The target, an HMA domain-containing protein from an Acidobacteriota bacterium: MTKTQIRFRLKRPLNEELMPRVADAHSIYGIMRVQVAPSGQEIIVDYDASRHMTGDVGATLKRGGLPVELEK

The starting design, a 78-residue minibinder: SKEAKKLAVMINFINRVGDLNIDFQKKLDRGYDKLEASGDDDDKTKKYLKEIRKLAREFKKKVDKEYEKFLREIRKVQ

Backbone model:
């Protein structure tokens, strides 16, 4: 198990309409936890790089409808 | 404020789904390990794929229940 954490900035404030999209992001194999910072401006993803996670996590979140950009 | 309360409700929902997902991902790991260990055994492969699909449906049901709770809580803040 290789736990990796990636931070993303939300391009818009967190709102009620994003909640199903954030929930759906959890079901991706290898994503262990999706968290939101207290400010509501950042999404923090913990995932297992040793599993069948293919492709860019950020691209996957965007395809799911989350308006994110990689932080740093 | 109402905006701070709404944010807290949203963050709480996300955290609760996160807790459900940790359990789901552990079960999914075990399911895929069994699938890999099945080799060319068609019956075992079908069995473990069915188990994995069932895990996904059960996770979805739990998330749907949390989402209904979220909707009720957010309405109380408005």

The site comprised a target helix bearing Met19, Ala23 and His26, the loop around Tyr29, and a strand from Met32 to Val36. The binder's first helix lay across these elements, flanked by its second. All structures and outcomes described here were computed predictions, not experimental results. Below, target residues are marked as such, and all others belong to the binder. Each mutant was made from and compared with the incumbent, the best design so far.

## Mutant 1: I22A/Y67F

Given I22A/Y67F, predicted binding dropped sharply. Ala22 gained a backbone hydrogen bond to target Met32, and Phe67, like the tyrosine, rested against target Pro20. Elsewhere, Val17 left target Ala23 and Asp29 lost its hydrogen bond to target Tyr29. These shifts did not clearly explain so large a drop.

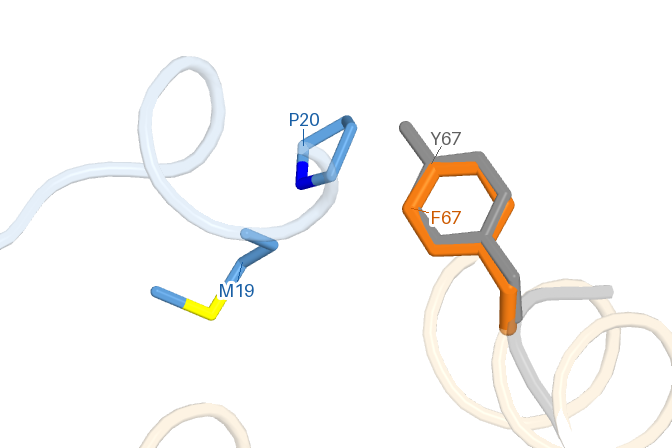
Y67F beside target Met19 and Pro20, with the old side chain gray, the new orange and target residues blue. Here and below, any dashes link polar atoms that lie close in one sampled model; the text follows the consensus of the predictions, so the two can differ.

## Mutant 2: N15D/V63K

Introducing N15D/V63K gave tighter predicted binding. Whereas Val63 had grazed target Ala23, the longer lysine hydrogen-bonded to its backbone and to target Ser27, and formed a salt bridge with target Asp24. Asp15 remained marginal to target Arg33. The contacts suggested a larger role for Lys63, though neither substitution was isolated. Both were carried forward.

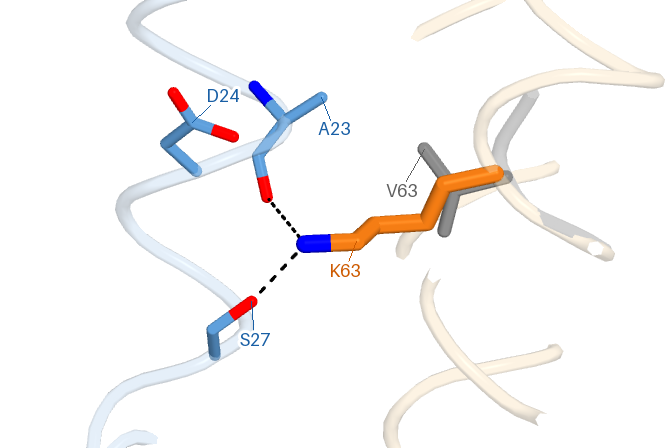
V63K with target Ala23, Asp24 and Ser27.

## Mutant 3: R53A/A56E

Carrying R53A/A56E, the binder was predicted to bind like the incumbent. Neither second-helix position engaged the target before or after, which probably made the change in charge harmless. The incumbent stood.

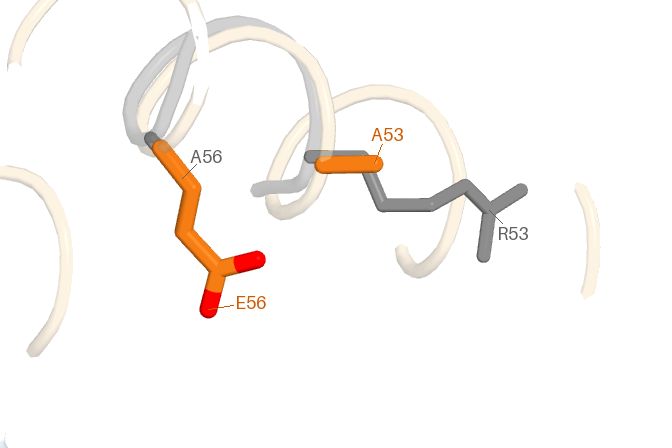
R53A/A56E, with no target residue near enough to draw.

## Mutant 4: N21K/R75A

N21K/R75A made the modelled interaction neither stronger nor weaker. Lys21 preserved asparagine's hydrogen bonds to the target backbone at His26 and Ile31, though not Met32, so another donor could apparently serve. Gln25 lost some backbone bonds, and position 75 lay outside the interface. Neither substitution was kept.

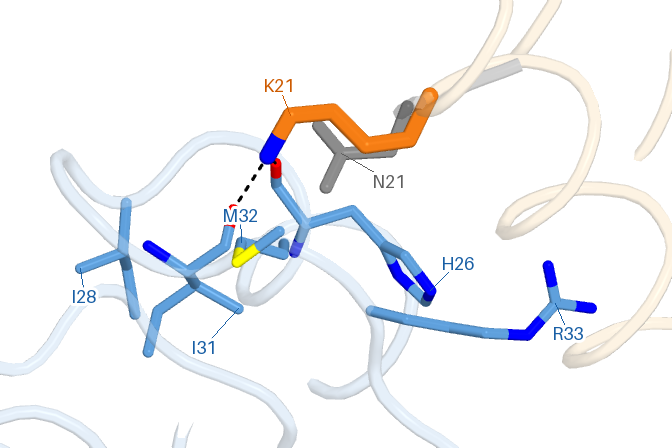
N21K with target His26, Ile31 and Met32.

## Mutant 5: G31P/K46A/K60Q

The predicted effect of G31P/K46A/K60Q on binding was positive. Gln60 came just within reach of target Asp24, while positions 31 and 46 made no lasting contact. The contacts did not explain the gain, and proline ordinarily strains a helix. This mutant became the incumbent.

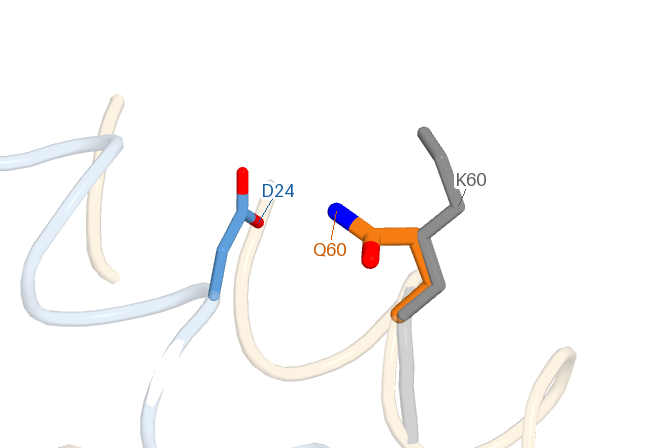
K60Q beside target Asp24.

## Mutant 6: L28P/Q78N

With L28P/Q78N, computed binding fell steeply. Leu28 had lain against target Tyr29, whereas proline lost that contact and may have distorted the first helix. Position 78 still only brushed target Glu16.

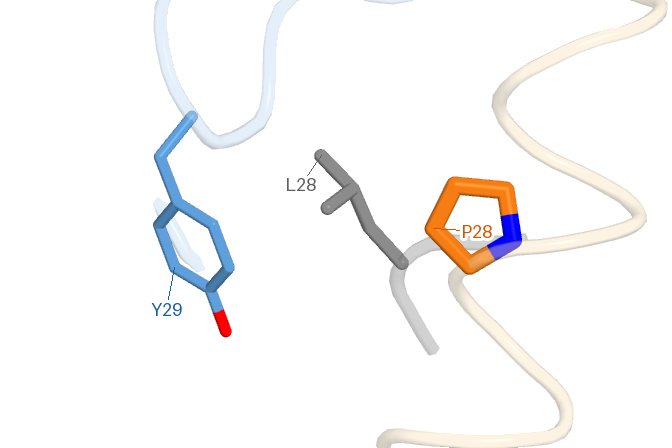
L28P beside target Tyr29.

## Mutant 7: D15N/L28F

Introducing D15N/L28F gave much looser predicted binding. Phe28 still met target Tyr29, but nearby Phe24 left target Ser27 and Gln25 lost contacts, perhaps displaced by the larger ring. Restoring Asn15 also removed a negative charge near target Arg33, so either substitution could have contributed.

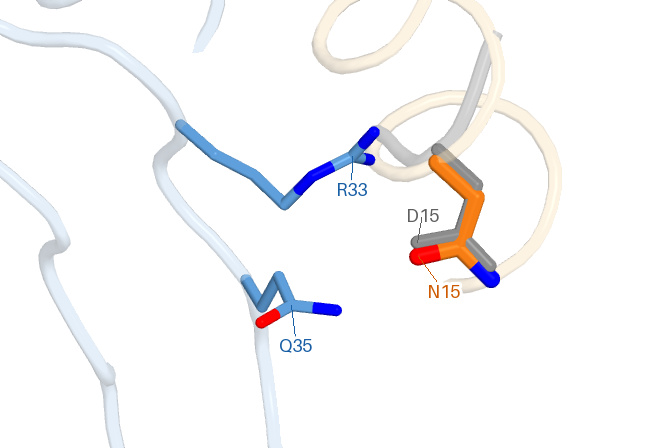
D15N with target Arg33 and Gln35.

## Mutant 8: L7M/N21W/L28V

Carrying L7M/N21W/L28V, the binder was expected to bind far worse than the incumbent. Met7 added contact with target Leu14, and Trp21 spread onto target Ser27 and Met32, but Val28 fell short of target Tyr29. That loss, or crowding by tryptophan, may have outweighed the added packing.

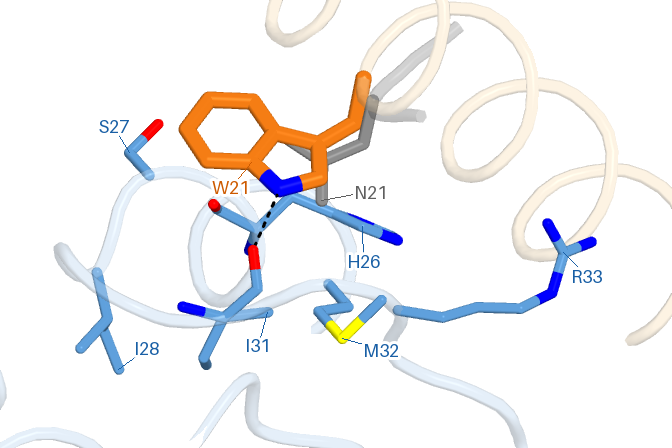
N21W with target His26, Ser27, Ile31 and Met32.

## Mutant 9: I14Y/N21S/F24Y

Relative to the incumbent, I14Y/N21S/F24Y made the predicted interaction much weaker. Tyr14 kept isoleucine's nonpolar partners and added target Leu14 and Ala23, but Val17 lost the latter. The shorter Ser21 missed the backbone of target Ile31, and Tyr24 drew back from target Ser27. Extra bulk may have unsettled a close fit.

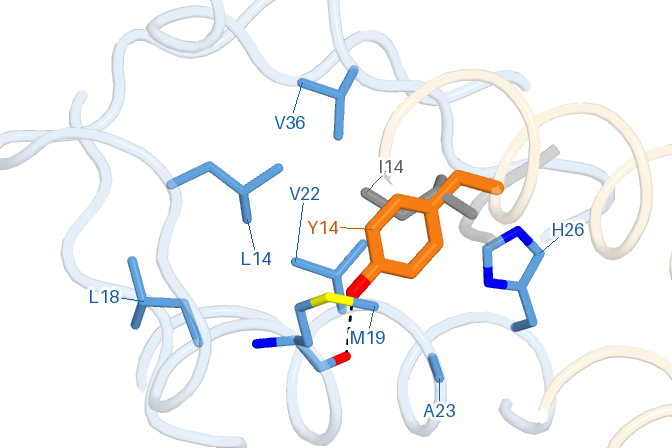
I14Y among target Leu14, Met19, Val22, Ala23 and Val36.

## Mutant 10: N21D/F59M

The computed effect of N21D/F59M on binding was strongly negative. Asp21 hydrogen-bonded to target His26 but lost the backbone of target Ile31 and Met32, plausibly because a carboxylate cannot donate hydrogen bonds to carbonyls. Met59 also gave up phenylalanine's packing against target His26.

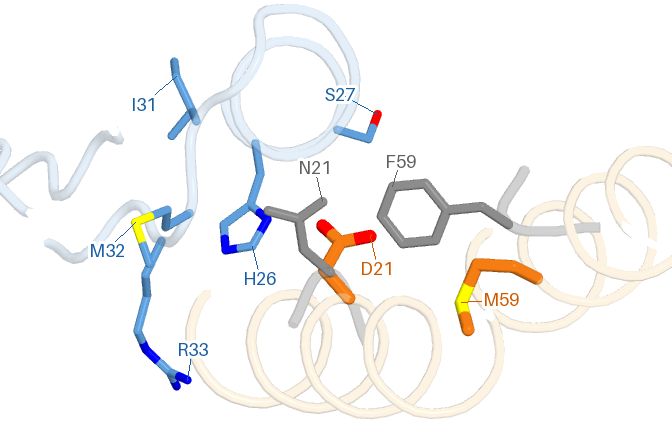
N21D/F59M with target His26, Ser27, Ile31 and Met32.

## Mutant 11: D15F/D19K/L28V

Given D15F/D19K/L28V, predicted binding dropped greatly. The Asp19 salt bridge to target Arg33 vanished, as did the light contacts of Asp15. Val28 retained contact with target Tyr29 here, making the loss of acidic groups beside the arginine a plausible cause.

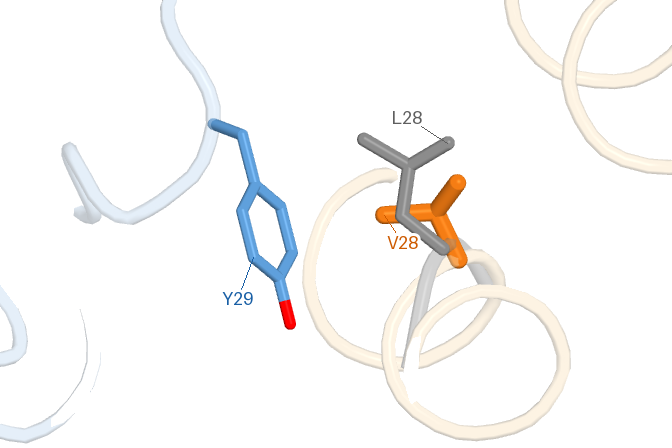
L28V beside target Tyr29.

## Mutant 12: F24L/F59L/Y67A

Introducing F24L/F59L/Y67A loosened modelled binding. The aromatic rings had covered target Ser27, His26 and Pro20, respectively, and none of the smaller replacements maintained contact. Together, the rings appeared to support the flank of the interface.

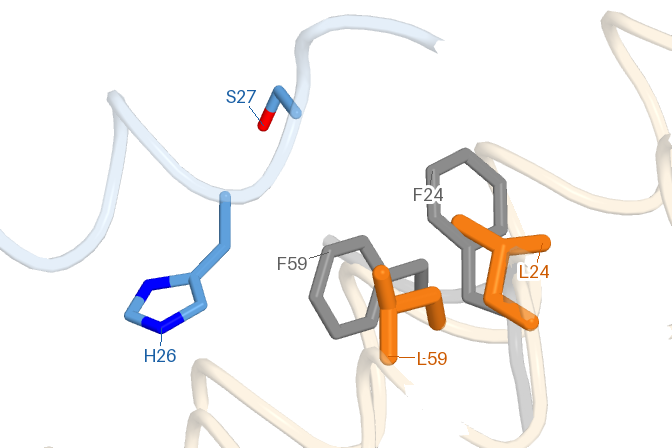
F24L/F59L with target His26 and Ser27.

## Mutant 13: Q25Y/K63L

Carrying Q25Y/K63L, the binder was predicted to bind far worse. Gln25 had hydrogen-bonded to the target backbone at His26, Ile28, Gly30 and Ile31; tyrosine merely leaned on target Met32 and Arg51. Leu63 still touched target Ala23 but lacked lysine's hydrogen bonds. Packing seemed a poor replacement for these polar contacts.

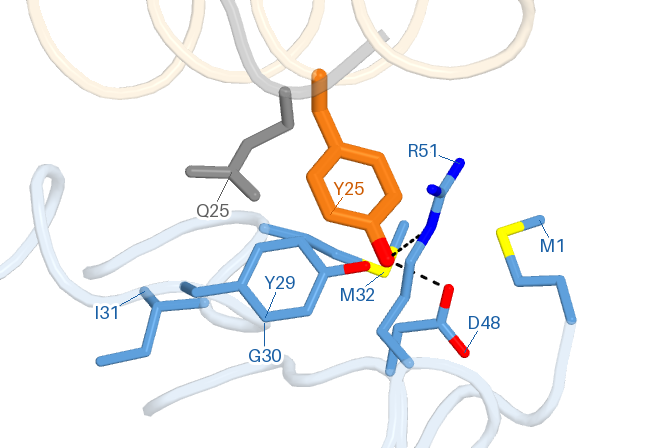
Q25Y with target Gly30, Ile31, Met32 and Arg51.

## Mutant 14: M10I/F13H/L28G

M10I/F13H/L28G made the computed interaction much weaker. Ile10 kept methionine's partners, but His13 lost target Ala23, and Gly28 had no side chain to offer target Tyr29. Asn21 also lost backbone bonds, suggesting a disturbance beyond the substituted positions.

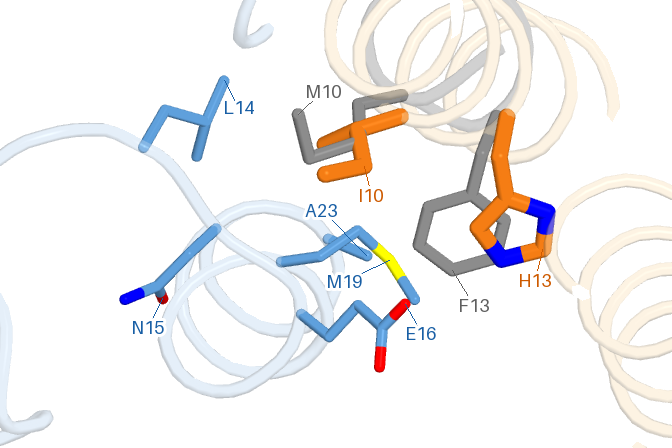
M10I/F13H with target Leu14, Met19 and Ala23.

## Mutant 15: V17A/Y32F/Y67K

The predicted effect of V17A/Y32F/Y67K on binding was strongly negative. Val17 had nestled against target Ala23 and His26, whereas alanine only skimmed the histidine. Phe32 and Lys67 lost the tyrosines' contacts with target Tyr29 and Pro20, respectively, so the cost may have been shared.

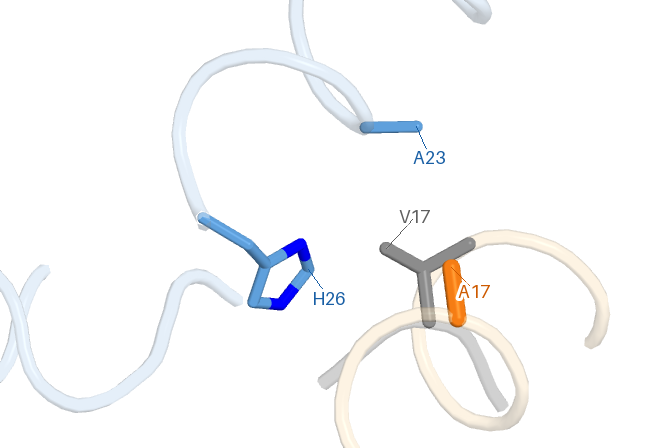
V17A with target Ala23 and His26.

## Mutant 16: L7F/D15Q/F70W

With L7F/D15Q/F70W, modelled binding dropped. Phe7 additionally reached target Leu14 and Pro38, but Ile11 lost that proline, and Trp70 found no new partner. The added bulk apparently gained little, while Gln15 removed a charge near target Arg33. Mutant 5 remained the incumbent.

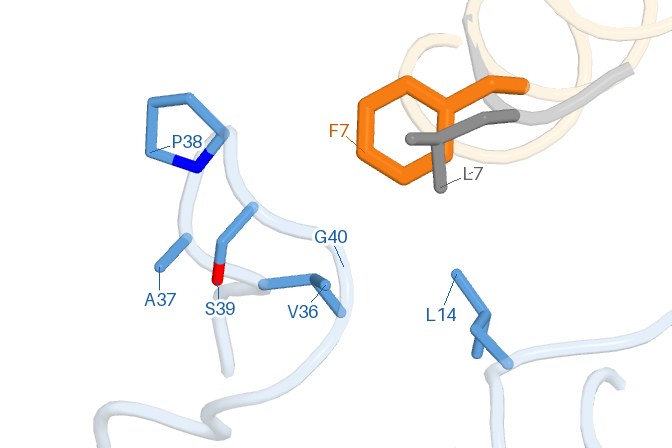
L7F with target Leu14, Pro38 and Gly40.

## Mutant 17: D29V/F70Q

Introducing D29V/F70Q gave tighter predicted binding. Val29 surrendered a hydrogen bond to target Tyr29 and a salt bridge to target Arg51, while Gln70 kept target Met19 but lost target Glu16. Elsewhere, Leu7 and Ile14 gained target Leu14, and Lys63 regained its bridge to target Asp24. A resettling of the binder may account for a gain that the local contacts did not explain. Both substitutions were kept.

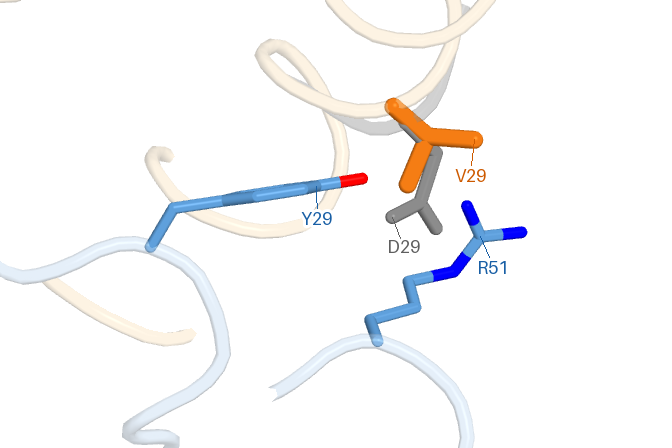
D29V with target Tyr29 and Arg51.

## The resulting design

Mutant 17 was the best overall, carrying N15D/D29V/G31P/K46A/K60Q/V63K/F70Q, and was predicted to bind far better than the starting design.

Its sequence: SKEAKKLAVMINFIDRVGDLNIDFQKKLVRPYDKLEASGDDDDKTAKYLKEIRKLAREFQKKKDKEYEKQLREIRKVQ

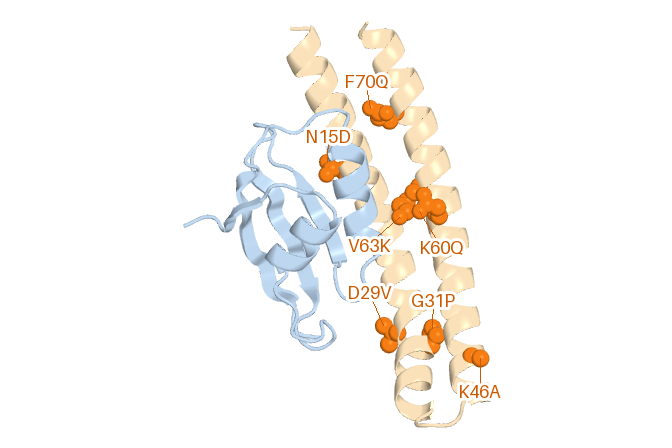
The final complex, with the target pale blue, the binder pale orange and side chains differing from the start as orange spheres.

Because substitutions always came in groups, preferences at single positions remained inferences. The predictions favored nonpolar packing by Leu7, Met10, Ile11, Phe13, Ile14 and Val17 on the patch around target Met19, with Leu28 and Tyr32 against target Tyr29 and aromatic rings at 24, 59 and 67. They favored hydrogen-bond donors facing the target backbone: glutamine at 25 and asparagine at 21, where lysine was tolerated. Charges were best matched by acids at 15 and 19 near target Arg33 and by lysine at 63 near target Asp24, although the salt bridge from position 29 was dispensable.

The predictions disfavored mutants that replaced Leu28, trimmed Val17 or the flanking rings, put aspartate at 21, removed the acids near target Arg33, or introduced large aromatics at 14, 21 or 25.